# Designing a minibinder against ComFB

An aspartate sits in a loop of the target, beside a phenylalanine and an isoleucine, offering a binder both a negative charge and a backbone to pair with. The target is the late competence development protein ComFB from Desulfovibrionaceae, possibly a single domain of it.

Target sequence: MTQQTLIIRGIDVGMIKNRNESRVAELLPQLMEEHYVDFIFDPLDIQDIYALSLNLIPAHYAQKGSIVLSDRLSDFEIRSRIRDAIERVLDNPTRADRS

Starting minibinder of 83 residues: ESEAERAARLSLRVLRRKAADPRVSPIRRRNLRRQIRIIEADPENVRLLEEGGRPYFYIYDPGFRRYFKLELSDEEIAEVEAD

All structures and outcomes here are computed, and no experiment supports these judgments of interface quality.

That aspartate is target D38. From binder helix 2, R28 forms a salt bridge with it and Q35 a hydrogen bond. On binder strand 3, F68 rests against it and K69 pairs with its backbone. The binder also reaches target H35 and the acidic D45, E87 and D91. Each variant is built on the template, meaning the best design so far, and compared with it.

## Variant 1

Q: What does R30T+R66I+F68L do to the starting design?

A: It is computed to be strongly unfavorable. In the template, binder R30 and R66 form salt bridges with target E87 and D45, while binder F68 lies against target D38 and F39. The variant has no reliable docking position, so the lost charges and lost ring cannot be weighed separately.

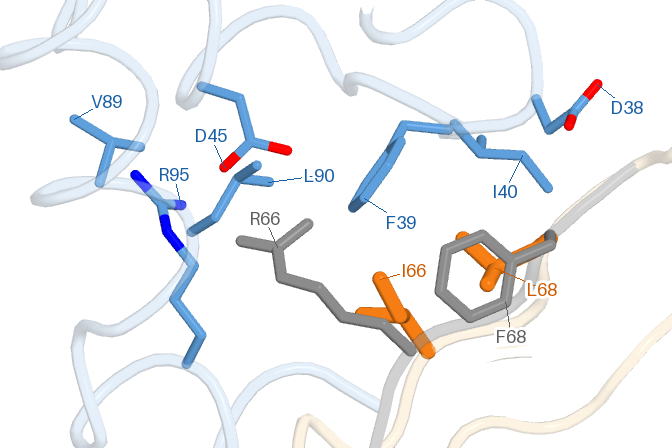
R66I+F68L is overlaid on the template pose near target D38, F39 and D45, with old side chains gray, new ones orange and target residues blue. In every panel, a dashed line is a polar contact in that particular model; some don't hold up in repeat predictions, and the text doesn't count them.

## Variant 2

Q: How does E5R+L70E+L72F fare?

A: It underperforms badly in silico, with no dependable placement. Binder E5 and L72 have no lasting target contact, and L70 only grazes target D38. A glutamate there may repel D38, though effects on the binder's own fold are also possible.

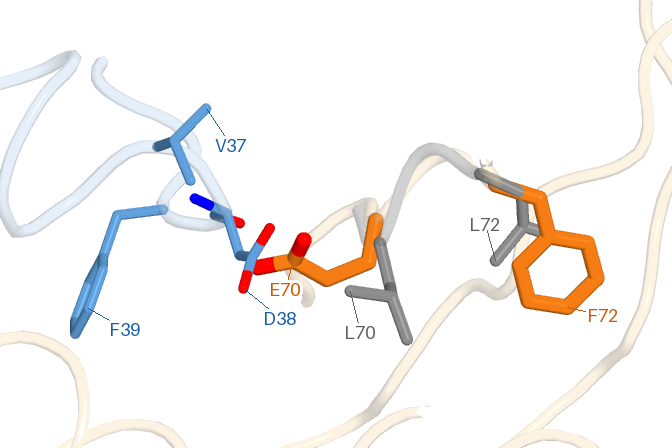
L70E+L72F is overlaid on the template pose beside target V37, D38 and F39.

## Variant 3

Q: What follows from L32Y+R66E+F68Y?

A: The computed result is very unfavorable, and the binding mode becomes uncertain. R66E puts an acid where the binder paired with target D45, a plausible source of repulsion. Both new tyrosines replace residues near target D38 and could also contribute.

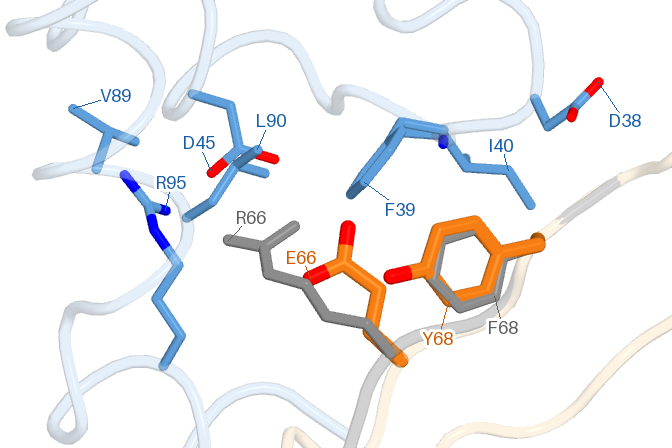
R66E+F68Y is superimposed on the template pose near target D38, F39 and D45.

## Variant 4

Q: How does S25N+Q35N compare with the template?

A: It underperforms by a wide margin in silico. Binder S25, in a loop, hydrogen-bonds to target H35, and binder Q35 to target D38. No clear pose emerges with the asparagines, perhaps because hydrogen bonds depend on reach and direction as well as polarity.

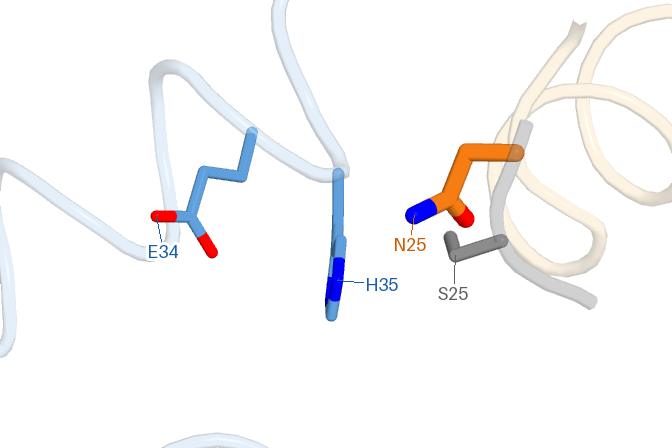
S25N is shown beside target E34 and H35.

## Variant 5

Q: What is the effect of R65E+F68S?

A: The pair is computed to be highly unfavorable, leaving the docking unresolved. On strand 3, binder R65 had rested on target A96, and binder F68 on target D38 and F39. Serine covers far less surface than phenylalanine, and glutamate may suit this acidic site poorly.

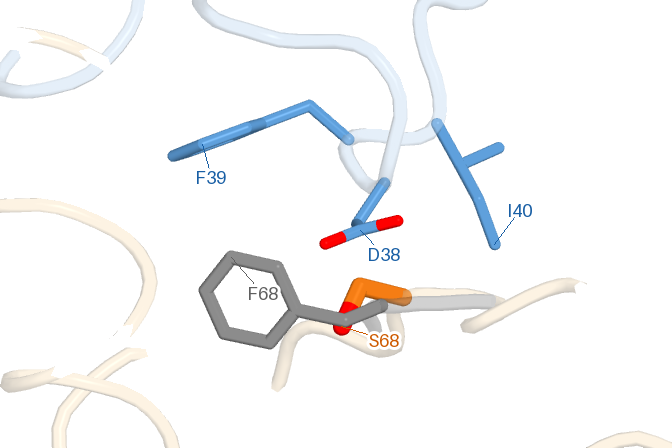
F68S is overlaid on the template pose against target D38, F39 and I40.

## Variant 6

Q: Where does Y58M+R65K+R66F lead?

A: It leads to severe underperformance in silico, without a trustworthy pose. Binder strand 2 gives up the Y58 ring that lay on target I40, and position 66 loses the charge that met target D45. Position 65 stays positive, but no substitution is tested alone.

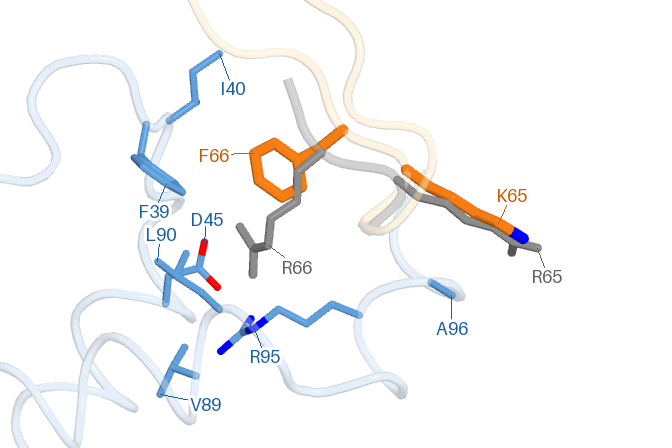
R65K+R66F is placed on the template pose near target D45, L90 and A96.

## Variant 7

Q: What happens with I27V+F64Y+R66E?

A: This set is computed to be strongly unfavorable and cannot be placed reliably. Binder I27 had nestled against target H35, Y36 and R83, and binder F64 against target D91. Charge reversal opposite target D45 is again a suspect, alongside the altered packing.

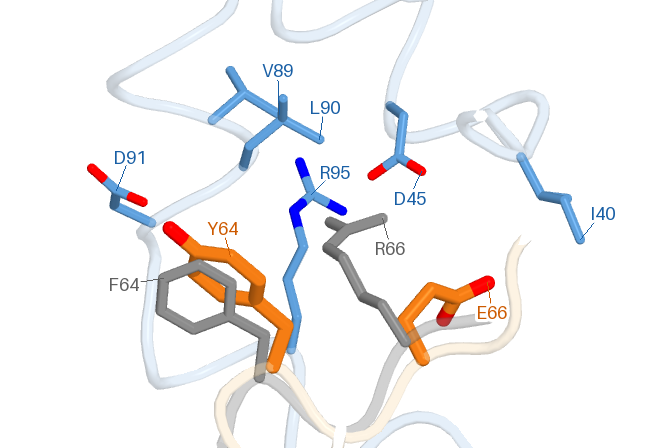
F64Y+R66E is overlaid on the template pose near target D45, L90 and D91.

## Variant 8

Q: How does the design respond to R30K+L32A+E71Q?

A: It greatly underperforms in silico, with no settled binding mode. Lysine keeps the charge that binder R30 offered target E87, binder L32 only brushed target D38, and binder E71 had no steady partner. The contacts do not explain so large a drop.

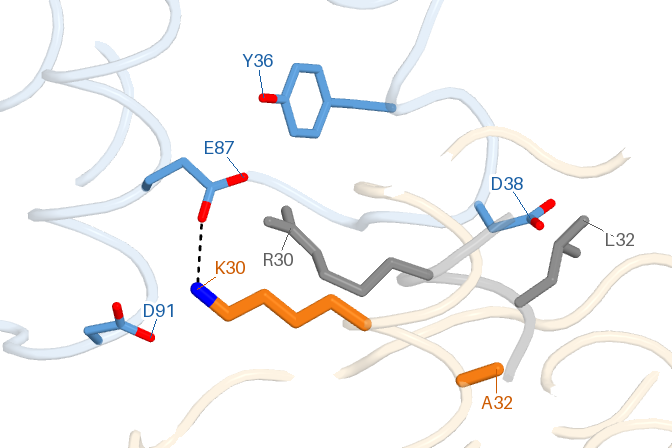
R30K+L32A is shown with target Y36, D38 and E87.

## Variant 9

Q: What comes of R30Y+F68V?

A: The computed effect is very unfavorable, and the pose is uncertain. Tyrosine cannot reproduce the salt bridge to target E87, and valine has less reach toward target D38 and F39 than phenylalanine. Either loss could matter.

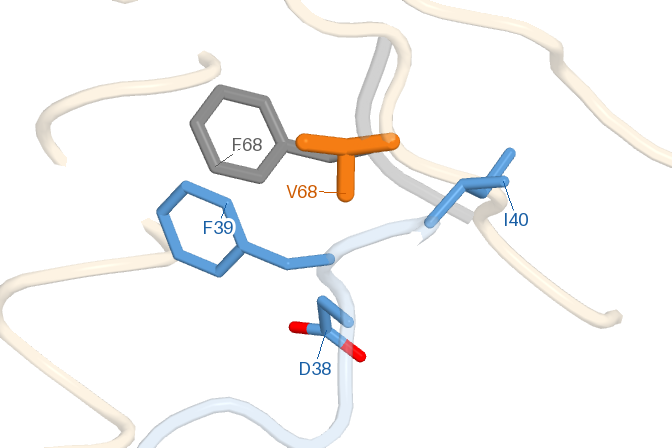
F68V is shown beside target D38, F39 and I40.

## Variant 10

Q: How does S25D+N31H+E75A fare?

A: It outperforms the starting design in silico and becomes the template, carrying all three substitutions forward. Binder D25 keeps the hydrogen bond to target H35 and now packs against it too. On helix 2, H31 retains the asparagine's bond to the H35 backbone and its contact with target F39, while also meeting target Y36, which binder I27 relinquishes.

The histidine ring plausibly suits these aromatic neighbors. Binder position 75, on helix 3, has no steady target contact before or after, but the credit cannot be divided.

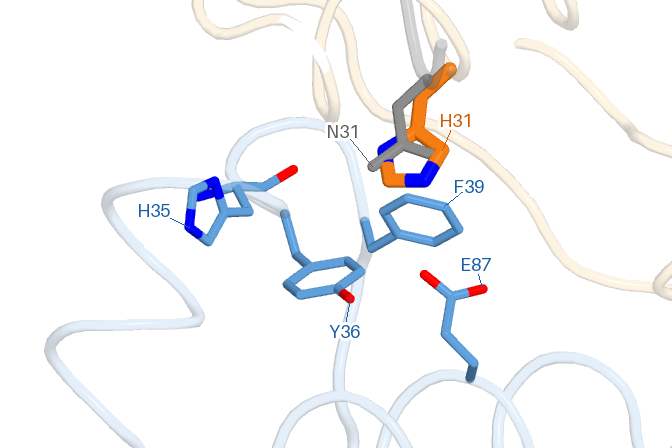
N31H is shown among target H35, Y36 and F39.

## Variant 11

Q: What does R66F+L70M do to this template?

A: It is computed to be sharply unfavorable, with no credible docking. Binder R66 had paired with target D45 and hydrogen-bonded to the backbone of target V89 and L90, which a phenyl ring cannot do. Binder L70 only skimmed target D38, making R66F the likelier cause.

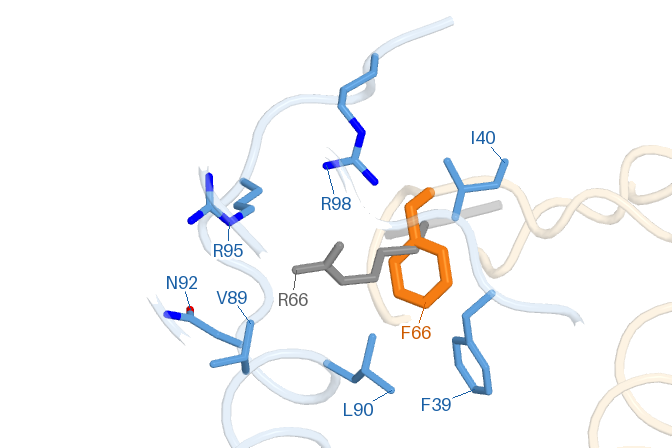
R66F is superimposed on the template pose near target V89, L90 and R98.

## Variant 12

Q: What follows from Q35M+F64R?

A: The pair is computed to be favorable, and both substitutions join the template. In the previous template, binder loop residue F64 only brushes target L90, D91 and P93. R64 forms salt bridges with target E87 and D91 and lies against L90, a natural fit for a long side chain with a positive tip.

Binder M35 trades a hydrogen bond with target D38 for packing against it. Either change, or both, may supply the gain.

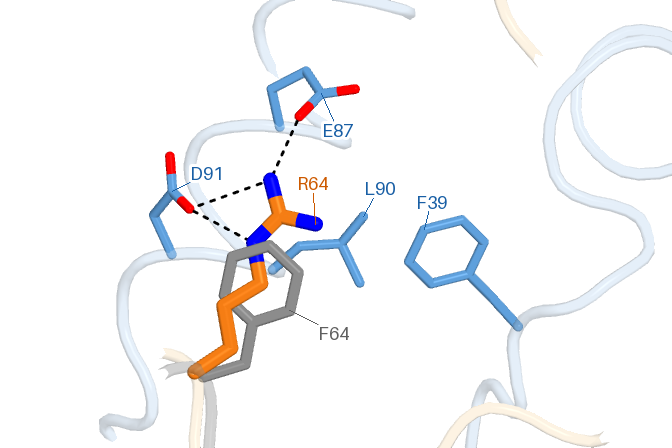
F64R is shown with target E87, L90 and D91.

## Variant 13

Q: How does R65Q+L70M compare?

A: It is roughly neutral in silico, so the template stays. Binder R65 lightly touches target P93 and A96, and Q65 still grazes P93. Binder M70, like the leucine, just reaches target D38. Both positions appear peripheral here.

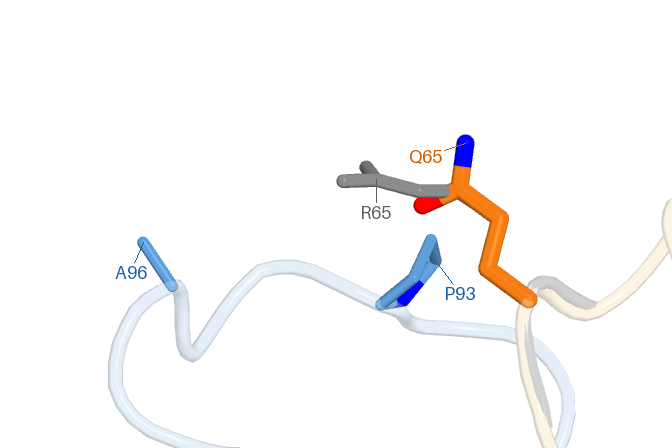
R65Q is shown near target P93 and A96.

## Variant 14

Q: What is the effect of Y58D+R64K+F68M?

A: The variant underperforms heavily in silico. Binder D58 gains a salt bridge with target R98 but gives up the tyrosine's packing on target I40. K64 holds target D91 while losing E87 and L90, and M68 keeps target F39 but loses D38.

The pose shifts, and binder H31 loses its bond to the target H35 backbone. The new salt bridge seems unable to offset these losses.

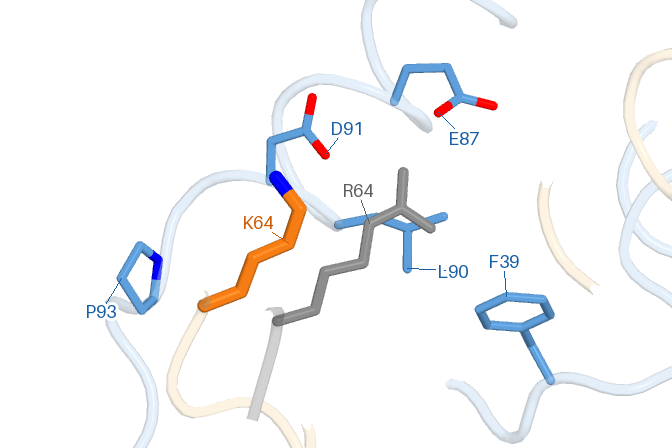
R64K is shown with target E87, L90 and D91.

## Variant 15

Q: What happens with R64Y+R66Y+K69L?

A: The computed outcome is strongly unfavorable. Binder Y64 rests on target D91 and binder Y66 on target L90 and R98, but the salt bridges to E87, D91 and D45 disappear, as do the backbone bonds to V89 and L90. Binder L69 preserves the backbone pairing with target D38 and the contact with I40, which points toward the lost arginines.

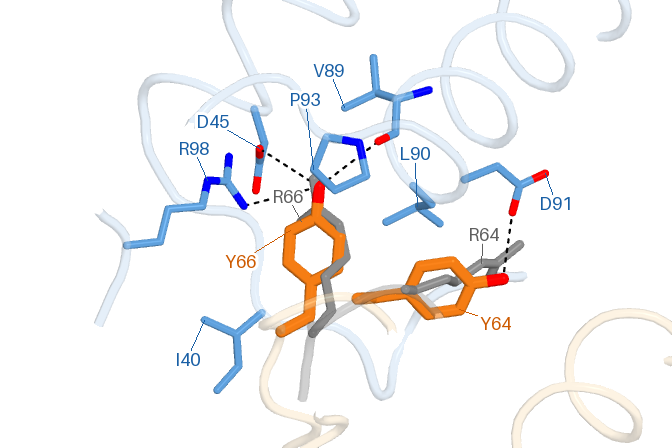
R64Y+R66Y is shown near target D45, L90, D91 and R98.

## Variant 16

Q: Where does R64E+L70I lead?

A: It falls far below the template in silico. Binder E64 sets a negative charge beside target D91, where arginine had formed a salt bridge, so repulsion is a likely cause. Although binder I70 now packs against target D38, binder I27 loses target R83 and binder H31 loses its bond to target H35.

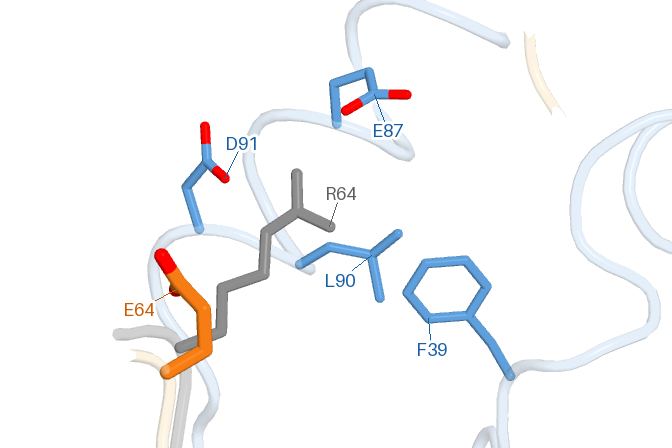
R64E is shown beside target E87, L90 and D91.

## Variant 17

Q: What comes of R65Q+R66I+F68L?

A: It is computed to be about level with the template, which is kept. Binder I66 gives up the arginine's contacts, including target D45, and packs against target F39. Binder L68 still covers target D38 and F39, Q65 remains marginal, and H31 loses its bond to the target backbone.

R66I+F68L also appears in variant 1, with a very different result. Perhaps R64 now anchors this region, or R30T did the earlier damage; these variants cannot separate the two ideas.

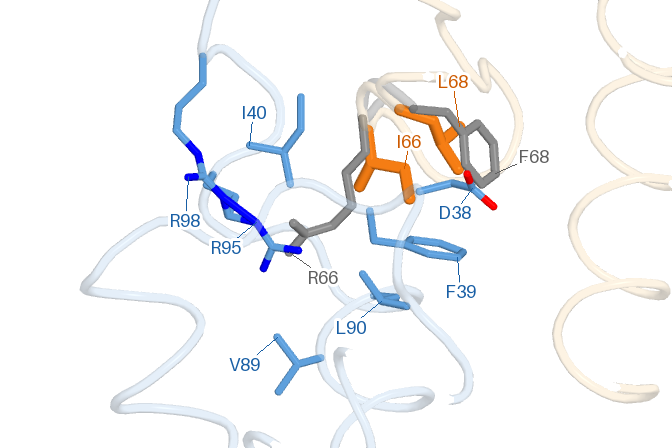
R66I+F68L is shown with target D38, F39 and L90.

## Variant 18

Q: How does the design respond to H31Q+K69E?

A: It underperforms drastically in silico, and its placement becomes unreliable. Binder position 31 loses the ring that met target Y36 and F39. Binder E69 could in principle keep the backbone pairing with target D38, but its charge may be unwelcome near that aspartate.

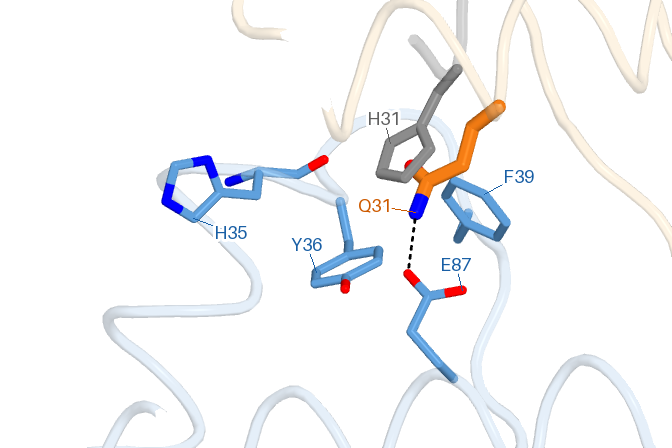
H31Q is shown among target H35, Y36 and F39.

## Variant 19

Q: What does K18Q+D25S+I38L do?

A: It is computed to be unfavorable and is not kept. Binder S25 retains the hydrogen bond to target H35 but loses the aspartate's packing. Binder positions 18 and 38 make no lasting target contact in either form. Together with variant 10, this suggests a benefit from D25 without isolating it.

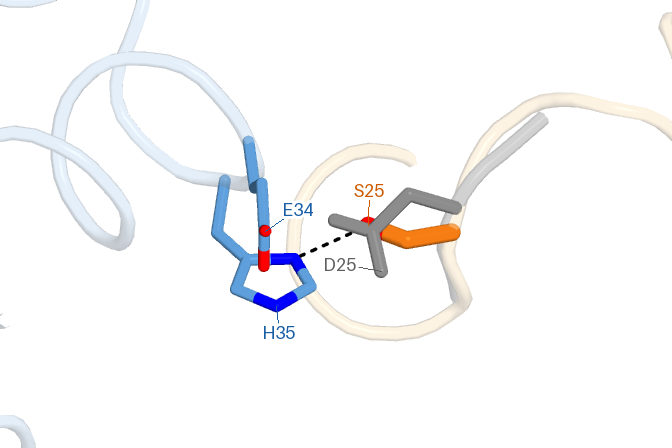
D25S is shown beside target E34 and H35.

## The resulting design

The overall best is variant 12, which carries S25D+N31H+Q35M+F64R+E75A. It far outperforms the starting design in silico, and its interface is predicted with confidence.

Final sequence: ESEAERAARLSLRVLRRKAADPRVDPIRRRHLRRMIRIIEADPENVRLLEEGGRPYFYIYDPGRRRYFKLELSDAEIAEVEAD

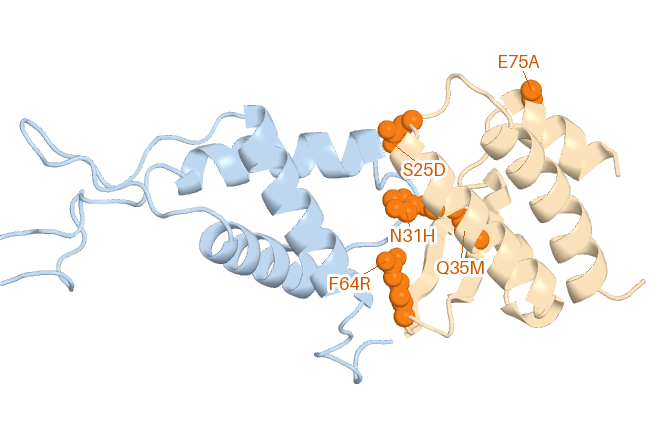
The whole final complex shows the target in pale blue and the binder in pale orange, with side chains that differ from the start as orange spheres.

## What this target wants from a binder

The predictions favor close packing along target H35 through I40. Binder D25 and I27 meet H35, while the ring of binder H31 lies against Y36 and F39 and bonds to the H35 backbone. Target D38 takes a positive partner in binder R28, nonpolar cover from M35 and F68, and backbone pairing from position 69. Binder Y58 and K69 cover target I40.

They also favor positive charge facing the target's helical acids. Arginine at binder position 64 spans E87 and D91 while resting on L90, which lysine, tyrosine and glutamate do not reproduce. Binder R66 serves target D45 and the V89 and L90 backbone, although isoleucine there is tolerated alongside Q65 and L68 in the final template. Positions 65 and 70 appear to accept mild changes.

The predictions argue against acids at binder positions 64, 66, 69 and 70, small side chains at 68, and removing the rings at 31 and 58. Each of these cautions is an inference from substitutions made in combination.